# Side-chain replacements in a nanobody directed at a phage tail protein

The site on this phage tail protein, from the Pseudomonas syringae group, poses a mixed chemical problem. Its largely helical surface sets acidic and basic side chains among small alanines and a bulky tryptophan, so a binder must accommodate both charges while fitting closely against nonpolar patches.

Target sequence: MTNEIVKTETLPSIVELQYEVALQAPDVRAALFDCEGAQARRDSISRKLCSGSTAVTVRDLERWEKALSDAKKVLMQISPILERHPICASVVAHS

Starting nanobody (VHH) sequence: QVQLQESGGGLVQAGGSLRLSCKASGIIFSRLILTWYRQAPGKERELVALILSTGYTDTVDSVKGRFTISRDNVQNTVYLEMNNLKPEDTAVYYCNADDVSLGAEYWGQGTQVTVSS

Structure prediction before any mutation:
Amino acid sequence: MTNEIVKTETLPSIVELQYEVALQAPDVRAALFDCEGAQARRDSISRKLCSGSTAVTVRDLERWEKALSDAKKVLMQISPILERHPICASVVAHS
Amino acid sequence: QVQLQESGGGLVQAGGSLRLSCKASGIIFSRLILTWYRQAPGKERELVALILSTGYTDTVDSVKGRFTISRDNVQNTVYLEMNNLKPEDTAVYYCNADDVSLGAEYWGQGTQVTVSS
Repeated sequence: MTNEIVKTETLPSIVELQYEVALQAPDVRAALFDCEGAQARRDSISRKLCSGSTAVTVRDLERWEKALSDAKKVLMQISPILERHPICASVVAHS
Repeated sequence: QVQLQESGGGLVQAGGSLRLSCKASGIIFSRLILTWYRQAPGKERELVALILSTGYTDTVDSVKGRFTISRDNVQNTVYLEMNNLKPEDTAVYYCNADDVSLGAEYWGQGTQVTVSS
């Protein structure tokens, strides 16, 4: 029974290691927060519109959809390896 | 305990400039998405400019090229630099912050900008 092998039972590939390193970079973390925040704002506005609120407009929704799109572009410019990261993936666009 | 405090409003002649500030306290500033809104008397509040934590900005067409939004994560402050002001820019300007991790939205009390012709 050796302790050294337990940690390396399945070694990550170089791509997986590069992915994990990328997640720690401050500019990547900022871009990920922007993806999450723009998505959260878009989703909040969508729910308010669906519930009949007059405090938000379709133009507000469109601006935040554009902000989300641009946040994803920034993330891809900084670290293309994160394209498949679930944090930036839209969960379901249907309400 | 979260506080957003706007400052820098006032009375200015058309063609003049102002810089609005909004200082945040009681919250982690670096994860905030920040927005300026304005509301003229008898009108609906409207979005003016937004800034993401990475520095992405967007401004509405009516102020594009005249207003610039920026942020200072050391001073926990968002700015709206307003140039070539026009009487139609007269409004109460509000700072808005959205905290991604809490799903919470915060508003300042507003600062009055009055542009005389």

Every structure and binding outcome described here is computed, not measured. Each candidate is made from, and compared with, the best design so far, called the reference. Numbering is sequential along each chain rather than by an antibody scheme, and residues belong to the nanobody unless assigned to the target.

## Candidate 1

Tyrosine in place of Thr35, in CDR1, ranks far worse than the starting design. Threonine only grazes target Arg41 and Trp64, and with tyrosine no reliable complex is predicted. The ring may need more room than this position offers.

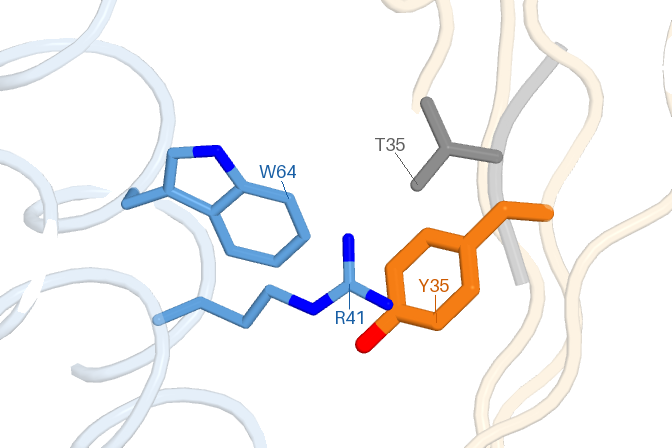
Tyrosine in place of Thr35 near target Arg41 and Trp64, with the old side chain gray, the new one orange and target residues blue. Each close-up shows one of several predicted models, with close polar atoms joined by dashes; a bond that most other predictions lack is treated as absent in the text.

## Candidate 2

Methionine in place of Asn96, in CDR3, ranks about the same and is not kept. A hydrogen bond to target Arg41 gives way to packing against that residue, apparently an even trade. Elsewhere, Ile33 gains contact with target Asp34 and Ala38, while Arg31 approaches the like-charged target Arg29.

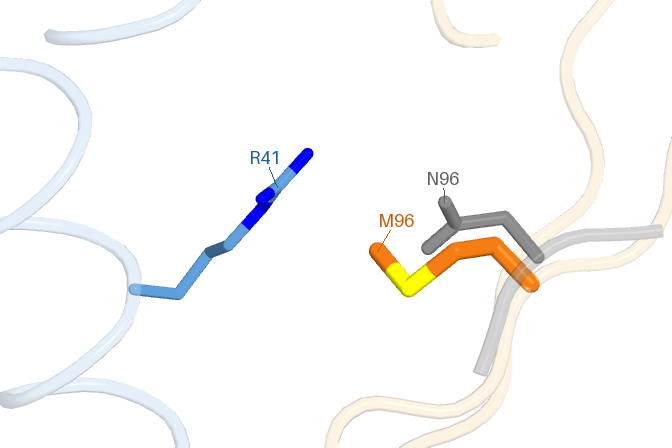
Methionine in place of Asn96, beside target Arg41.

## Candidate 3

Phenylalanine in place of Ile33, with aspartate in place of Glu105, leaves predicted binding essentially unchanged. The CDR1 ring retains contact with target Gly37 and Trp64 and adds target Phe33, Asp34 and Ala38, while the shorter CDR3 acid preserves a salt bridge to target Lys48. Broader contact brings no net benefit, and neither replacement is kept.

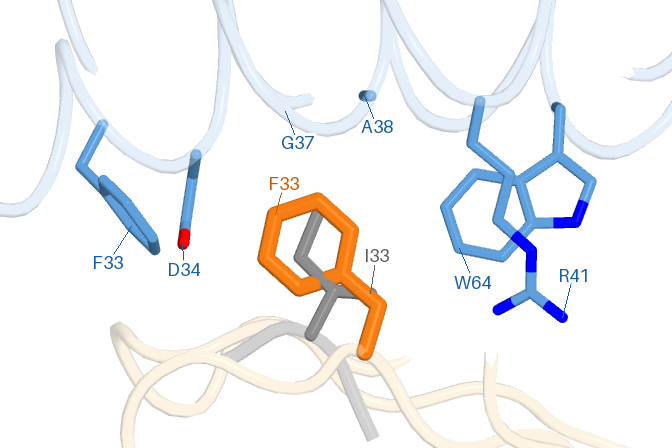
Phenylalanine in place of Ile33, among target Phe33, Asp34, Gly37, Ala38 and Trp64.

## Candidate 4

Asparagine in place of Leu52, in CDR2, is expected to reduce affinity sharply. Leucine rests against target Asp34, whereas the variant cannot be placed with confidence. Although that neighbor is charged, the position seems to need nonpolar packing.

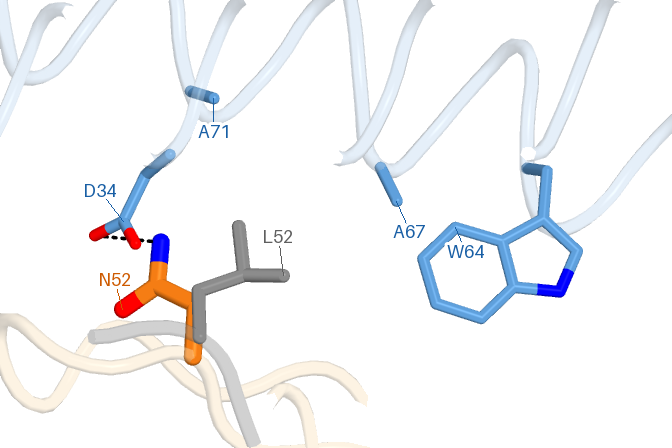
Asparagine in place of Leu52, near target Asp34, Trp64, Ala67 and Ala71.

## Candidate 5

Histidine in place of Leu52, with lysine in place of Ser53, ranks far worse. In the reference, Leu52 touches target Asp34, and Ser53 hydrogen-bonds to that residue and to the backbone of target Ala30. No dependable arrangement emerges for the variant, and either replacement could disrupt this close fit.

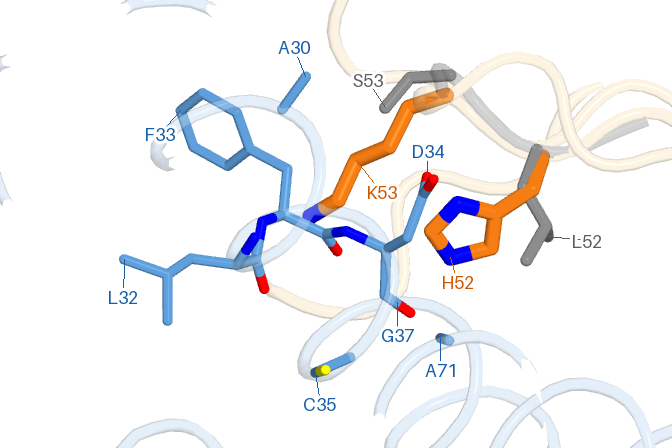
Histidine and lysine in place of Leu52 and Ser53, overlaid on the reference pose near target Ala30 and Asp34.

## Candidate 6

Tyrosine in place of Leu50, with aspartate in place of Ser53, greatly underperforms in silico. Leu50 originally lies against target Trp64, but the variant's binding mode is uncertain. Tyrosine may crowd the tryptophan, or aspartate may repel target Asp34, the serine's former partner.

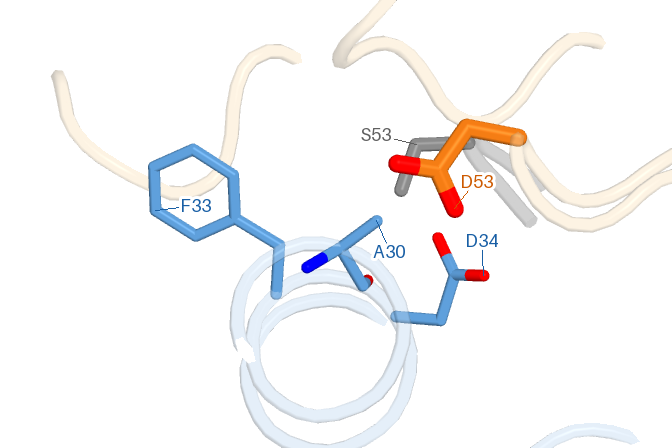
Aspartate in place of Ser53, near target Ala30, Phe33 and Asp34.

## Candidate 7

Arginine in place of Leu102, in CDR3, is predicted to bind better, and this candidate becomes the reference. Neither side chain touches the target consistently, so direct contacts do not explain the gain. Elsewhere, Ile33 now meets target Asp34 and Thr35 settles against target Trp64, possibly through a small shift in fit.

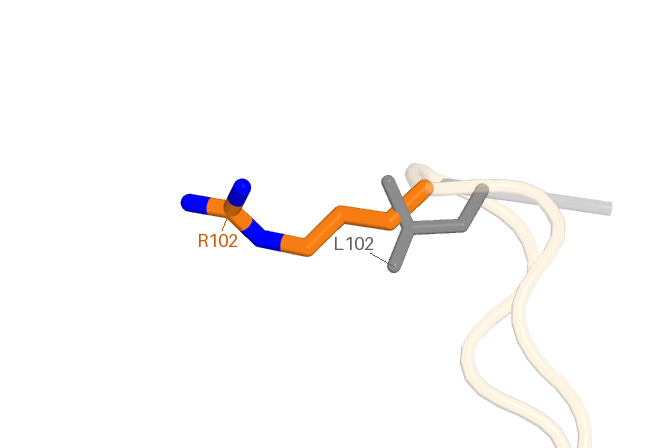
Arginine in place of Leu102, with no target residue near enough to show.

## Candidate 8

Glutamate in place of Asp58, with asparagine in place of Val100, ranks far worse. In the reference, Asp58 of CDR2 forms a salt bridge with target Arg63, and Val100 of CDR3 covers target Gly37 and Ala40. The variant yields no credible complex, which could reflect the longer acid, the polar amide or both.

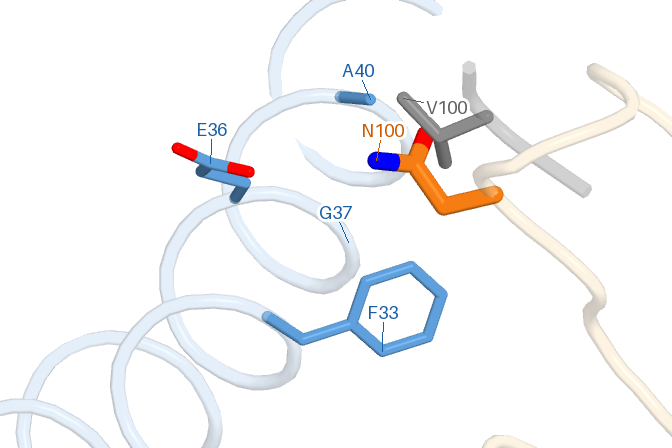
Asparagine in place of Val100, near target Phe33, Glu36, Gly37 and Ala40.

## Candidate 9

With glycine in place of Asn96, the nanobody is predicted to bind worse. The hydrogen bond to target Arg41 disappears, and glycine makes no lasting contact. Tyr37 and Tyr56 gain contacts with target Trp64 and Val74, respectively, but Asp58 nears the like-charged target Asp70. Since methionine is tolerated, position 96 probably needs a side chain that reaches the arginine.

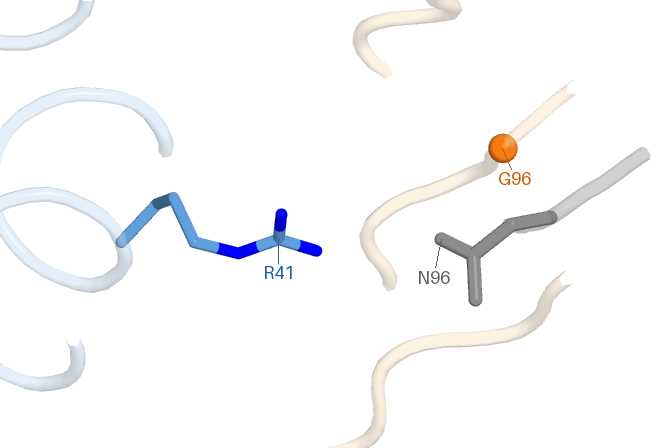
Glycine in place of Asn96, near target Arg41.

## Candidate 10

Tyrosine in place of Asp58 underperforms heavily in silico. The prediction settles on no clear orientation, plausibly because a neutral ring cannot reproduce the salt bridge to target Arg63.

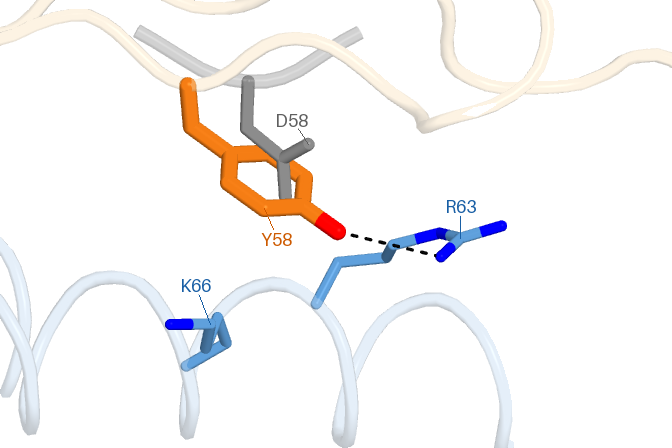
Tyrosine in place of Asp58, beside target Arg63 and Lys66.

## Candidate 11

Alanine in place of Ser53 is expected to reduce affinity. The backbone hydrogen bond to target Asp34 survives, but the side-chain bonds to target Ala30 and Asp34 are lost. Thr54 gains packing against target Asp34, while Thr35 leaves target Trp64. Because alanine removes only the hydroxyl, that group appears useful in itself.

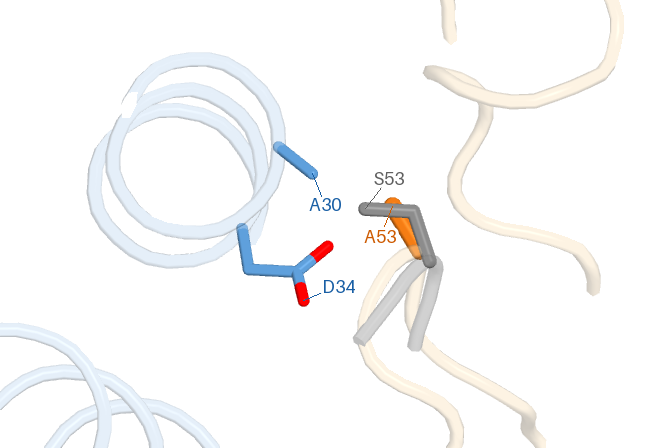
Alanine in place of Ser53, beside target Ala30 and Asp34.

## Candidate 12

Alanine in place of Asp58 ranks far worse. The acid that pairs with target Arg63 is gone, and no trustworthy complex results. With a small residue faring as poorly as tyrosine, the lost salt bridge is a likelier cause than crowding.

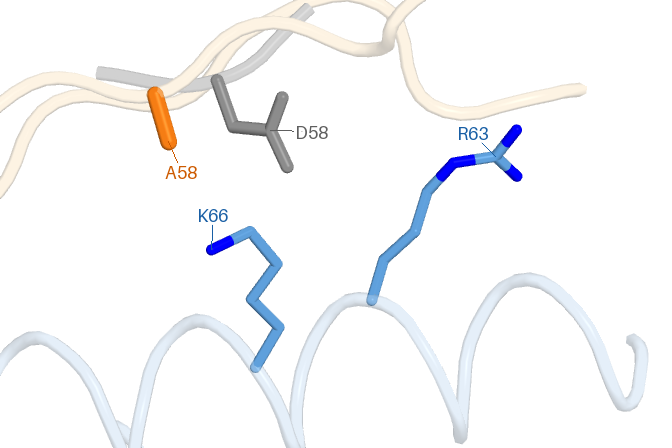
Alanine in place of Asp58, near target Arg63 and Lys66.

## Candidate 13

Asparagine in place of Val100, now alone, underperforms in silico. It keeps contact with target Gly37 but exchanges target Ala40 for target Phe33, and the packing that Ile33 and Thr35 gained in candidate 7 is lost. This patch seems to prefer nonpolar valine. The larger drop in candidate 8 suggests that glutamate at position 58 does additional harm despite conserving charge.

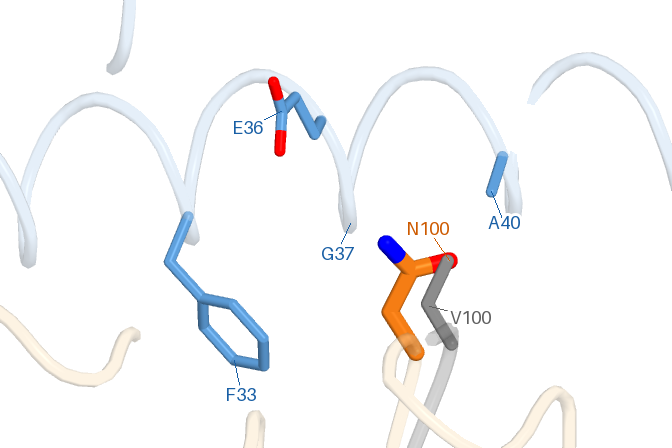
Asparagine in place of Val100, facing target Phe33, Glu36, Gly37 and Ala40.

## Candidate 14

Lysine in place of Thr54, in CDR2, is expected to enhance affinity and joins Arg102 in the reference. Lysine retains packing against target Ala30, Ala31 and Val74 and the backbone hydrogen bond to target Asp34. It gives up threonine's side-chain bond to that aspartate but reaches target Asp27, forming a salt bridge that may account for the gain.

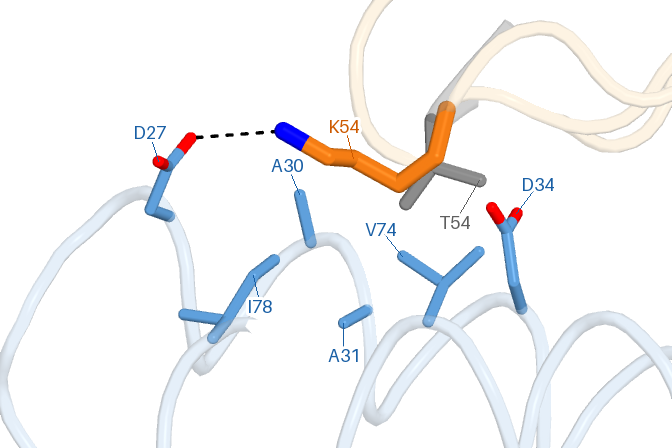
Lysine in place of Thr54, among target Asp27, Ala30, Ala31, Asp34 and Val74.

## Candidate 15

Lysine in place of Arg31, with arginine in place of Lys54, ranks worse. Lys31, in CDR1, still touches target Phe33 and avoids the close approach to target Arg29. Arg54 packs against target Asp34 but loses the bridge to target Asp27 and contact with target Val74. Those losses are a plausible cause, though neither replacement is tested alone.

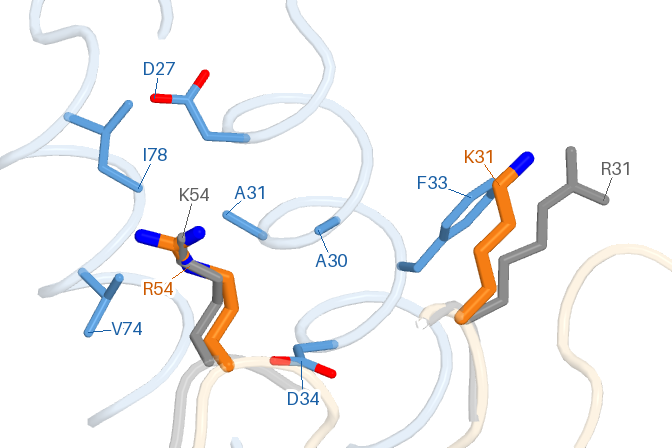
Arginine in place of Lys54 and lysine in place of Arg31, near target Asp27, Phe33, Asp34 and Val74.

## Candidate 16

Valine in place of Leu52, with glutamate in place of Asn96, is predicted to bind far worse. In the reference, Leu52 spans target Asp34 and Ala67, and Asn96 hydrogen-bonds to target Arg41. The variant's placement is unresolved. Valine may be too short, but glutamate could also contribute.

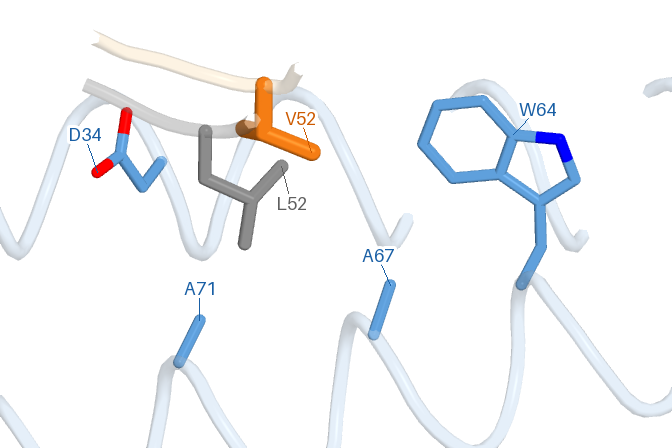
Valine in place of Leu52, near target Asp34, Trp64, Ala67 and Ala71.

## Candidate 17

Glutamate in place of Asp98, with isoleucine in place of Arg102, outperforms the reference in silico, and both CDR3 replacements are kept. Glu98 maintains the salt bridge to target Arg41 without aspartate's packing contact, while position 102 still has no stable partner. The longer acid may pair more comfortably, but the contacts do not establish which replacement helps.

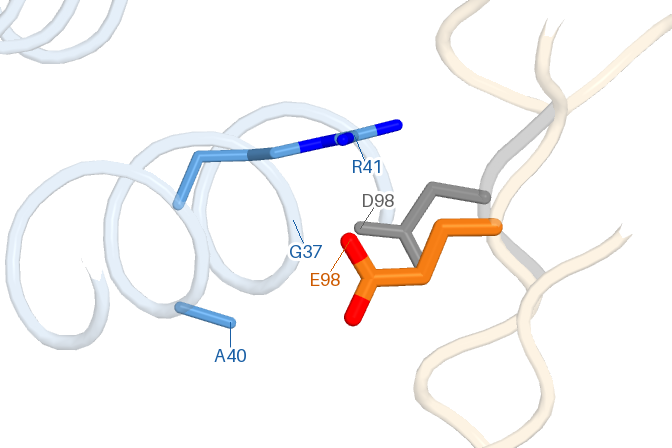
Glutamate in place of Asp98, near target Gly37, Ala40 and Arg41.

## Candidate 18

Tryptophan in place of Leu52 ranks far worse. Leucine fits against target Asp34 and Ala67, whereas the variant has no convincing docked arrangement. Taken with the asparagine result, this suggests that size and shape matter here alongside nonpolar character.

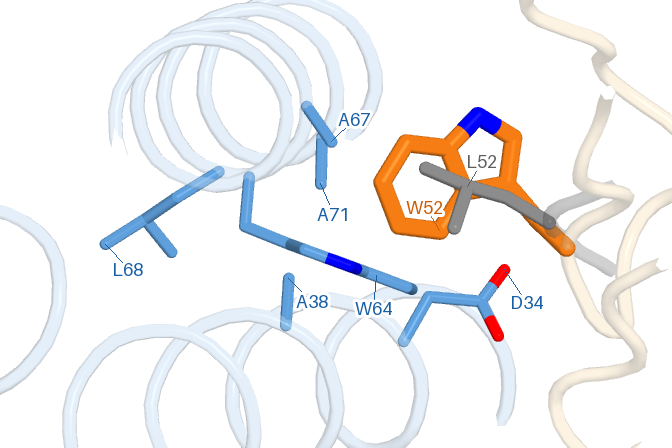
Tryptophan in place of Leu52, among target Asp34, Ala38, Trp64, Ala67 and Leu68.

## The final design and what the target favors

Candidate 17 is the best design overall and ranks far better than the start, with a confidently predicted interface. It carries lysine in place of Thr54, glutamate in place of Asp98 and isoleucine in place of Leu102.

Final sequence: QVQLQESGGGLVQAGGSLRLSCKASGIIFSRLILTWYRQAPGKERELVALILSKGYTDTVDSVKGRFTISRDNVQNTVYLEMNNLKPEDTAVYYCNAEDVSIGAEYWGQGTQVTVSS

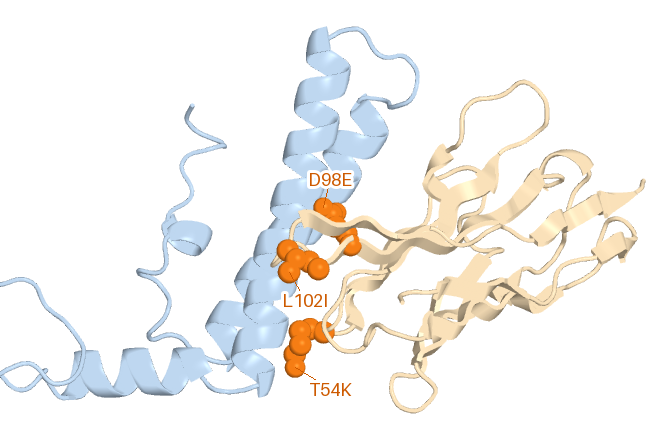
The final complex, with the target pale blue, the nanobody pale orange and side chains that differ from the start as orange spheres.

The predictions favor a closely fitted CDR2: leucine at position 52 against target Asp34 and Ala67, a small hydroxyl at 53 bonding to target Ala30 and Asp34, and aspartate at 58 paired with target Arg63. Lysine is favored at 54, although its bridge to target Asp27 is absent from the final model. Ile33, Thr35 and Leu50 pack around target Trp64.

In CDR3, the models favor engaging target Arg41 through an acid at 98 and a side chain at 96 long enough to reach it, with nonpolar valine at 100 over target Gly37. Position 102 can affect the ranking without steady contact, so its preference remains unexplained.

The predictions argue against a bulky ring at 35, a polar or oversized residue at 52, removing the hydroxyl at 53, neutralizing or probably even lengthening the acid at 58, glycine at 96 and a polar amide at 100.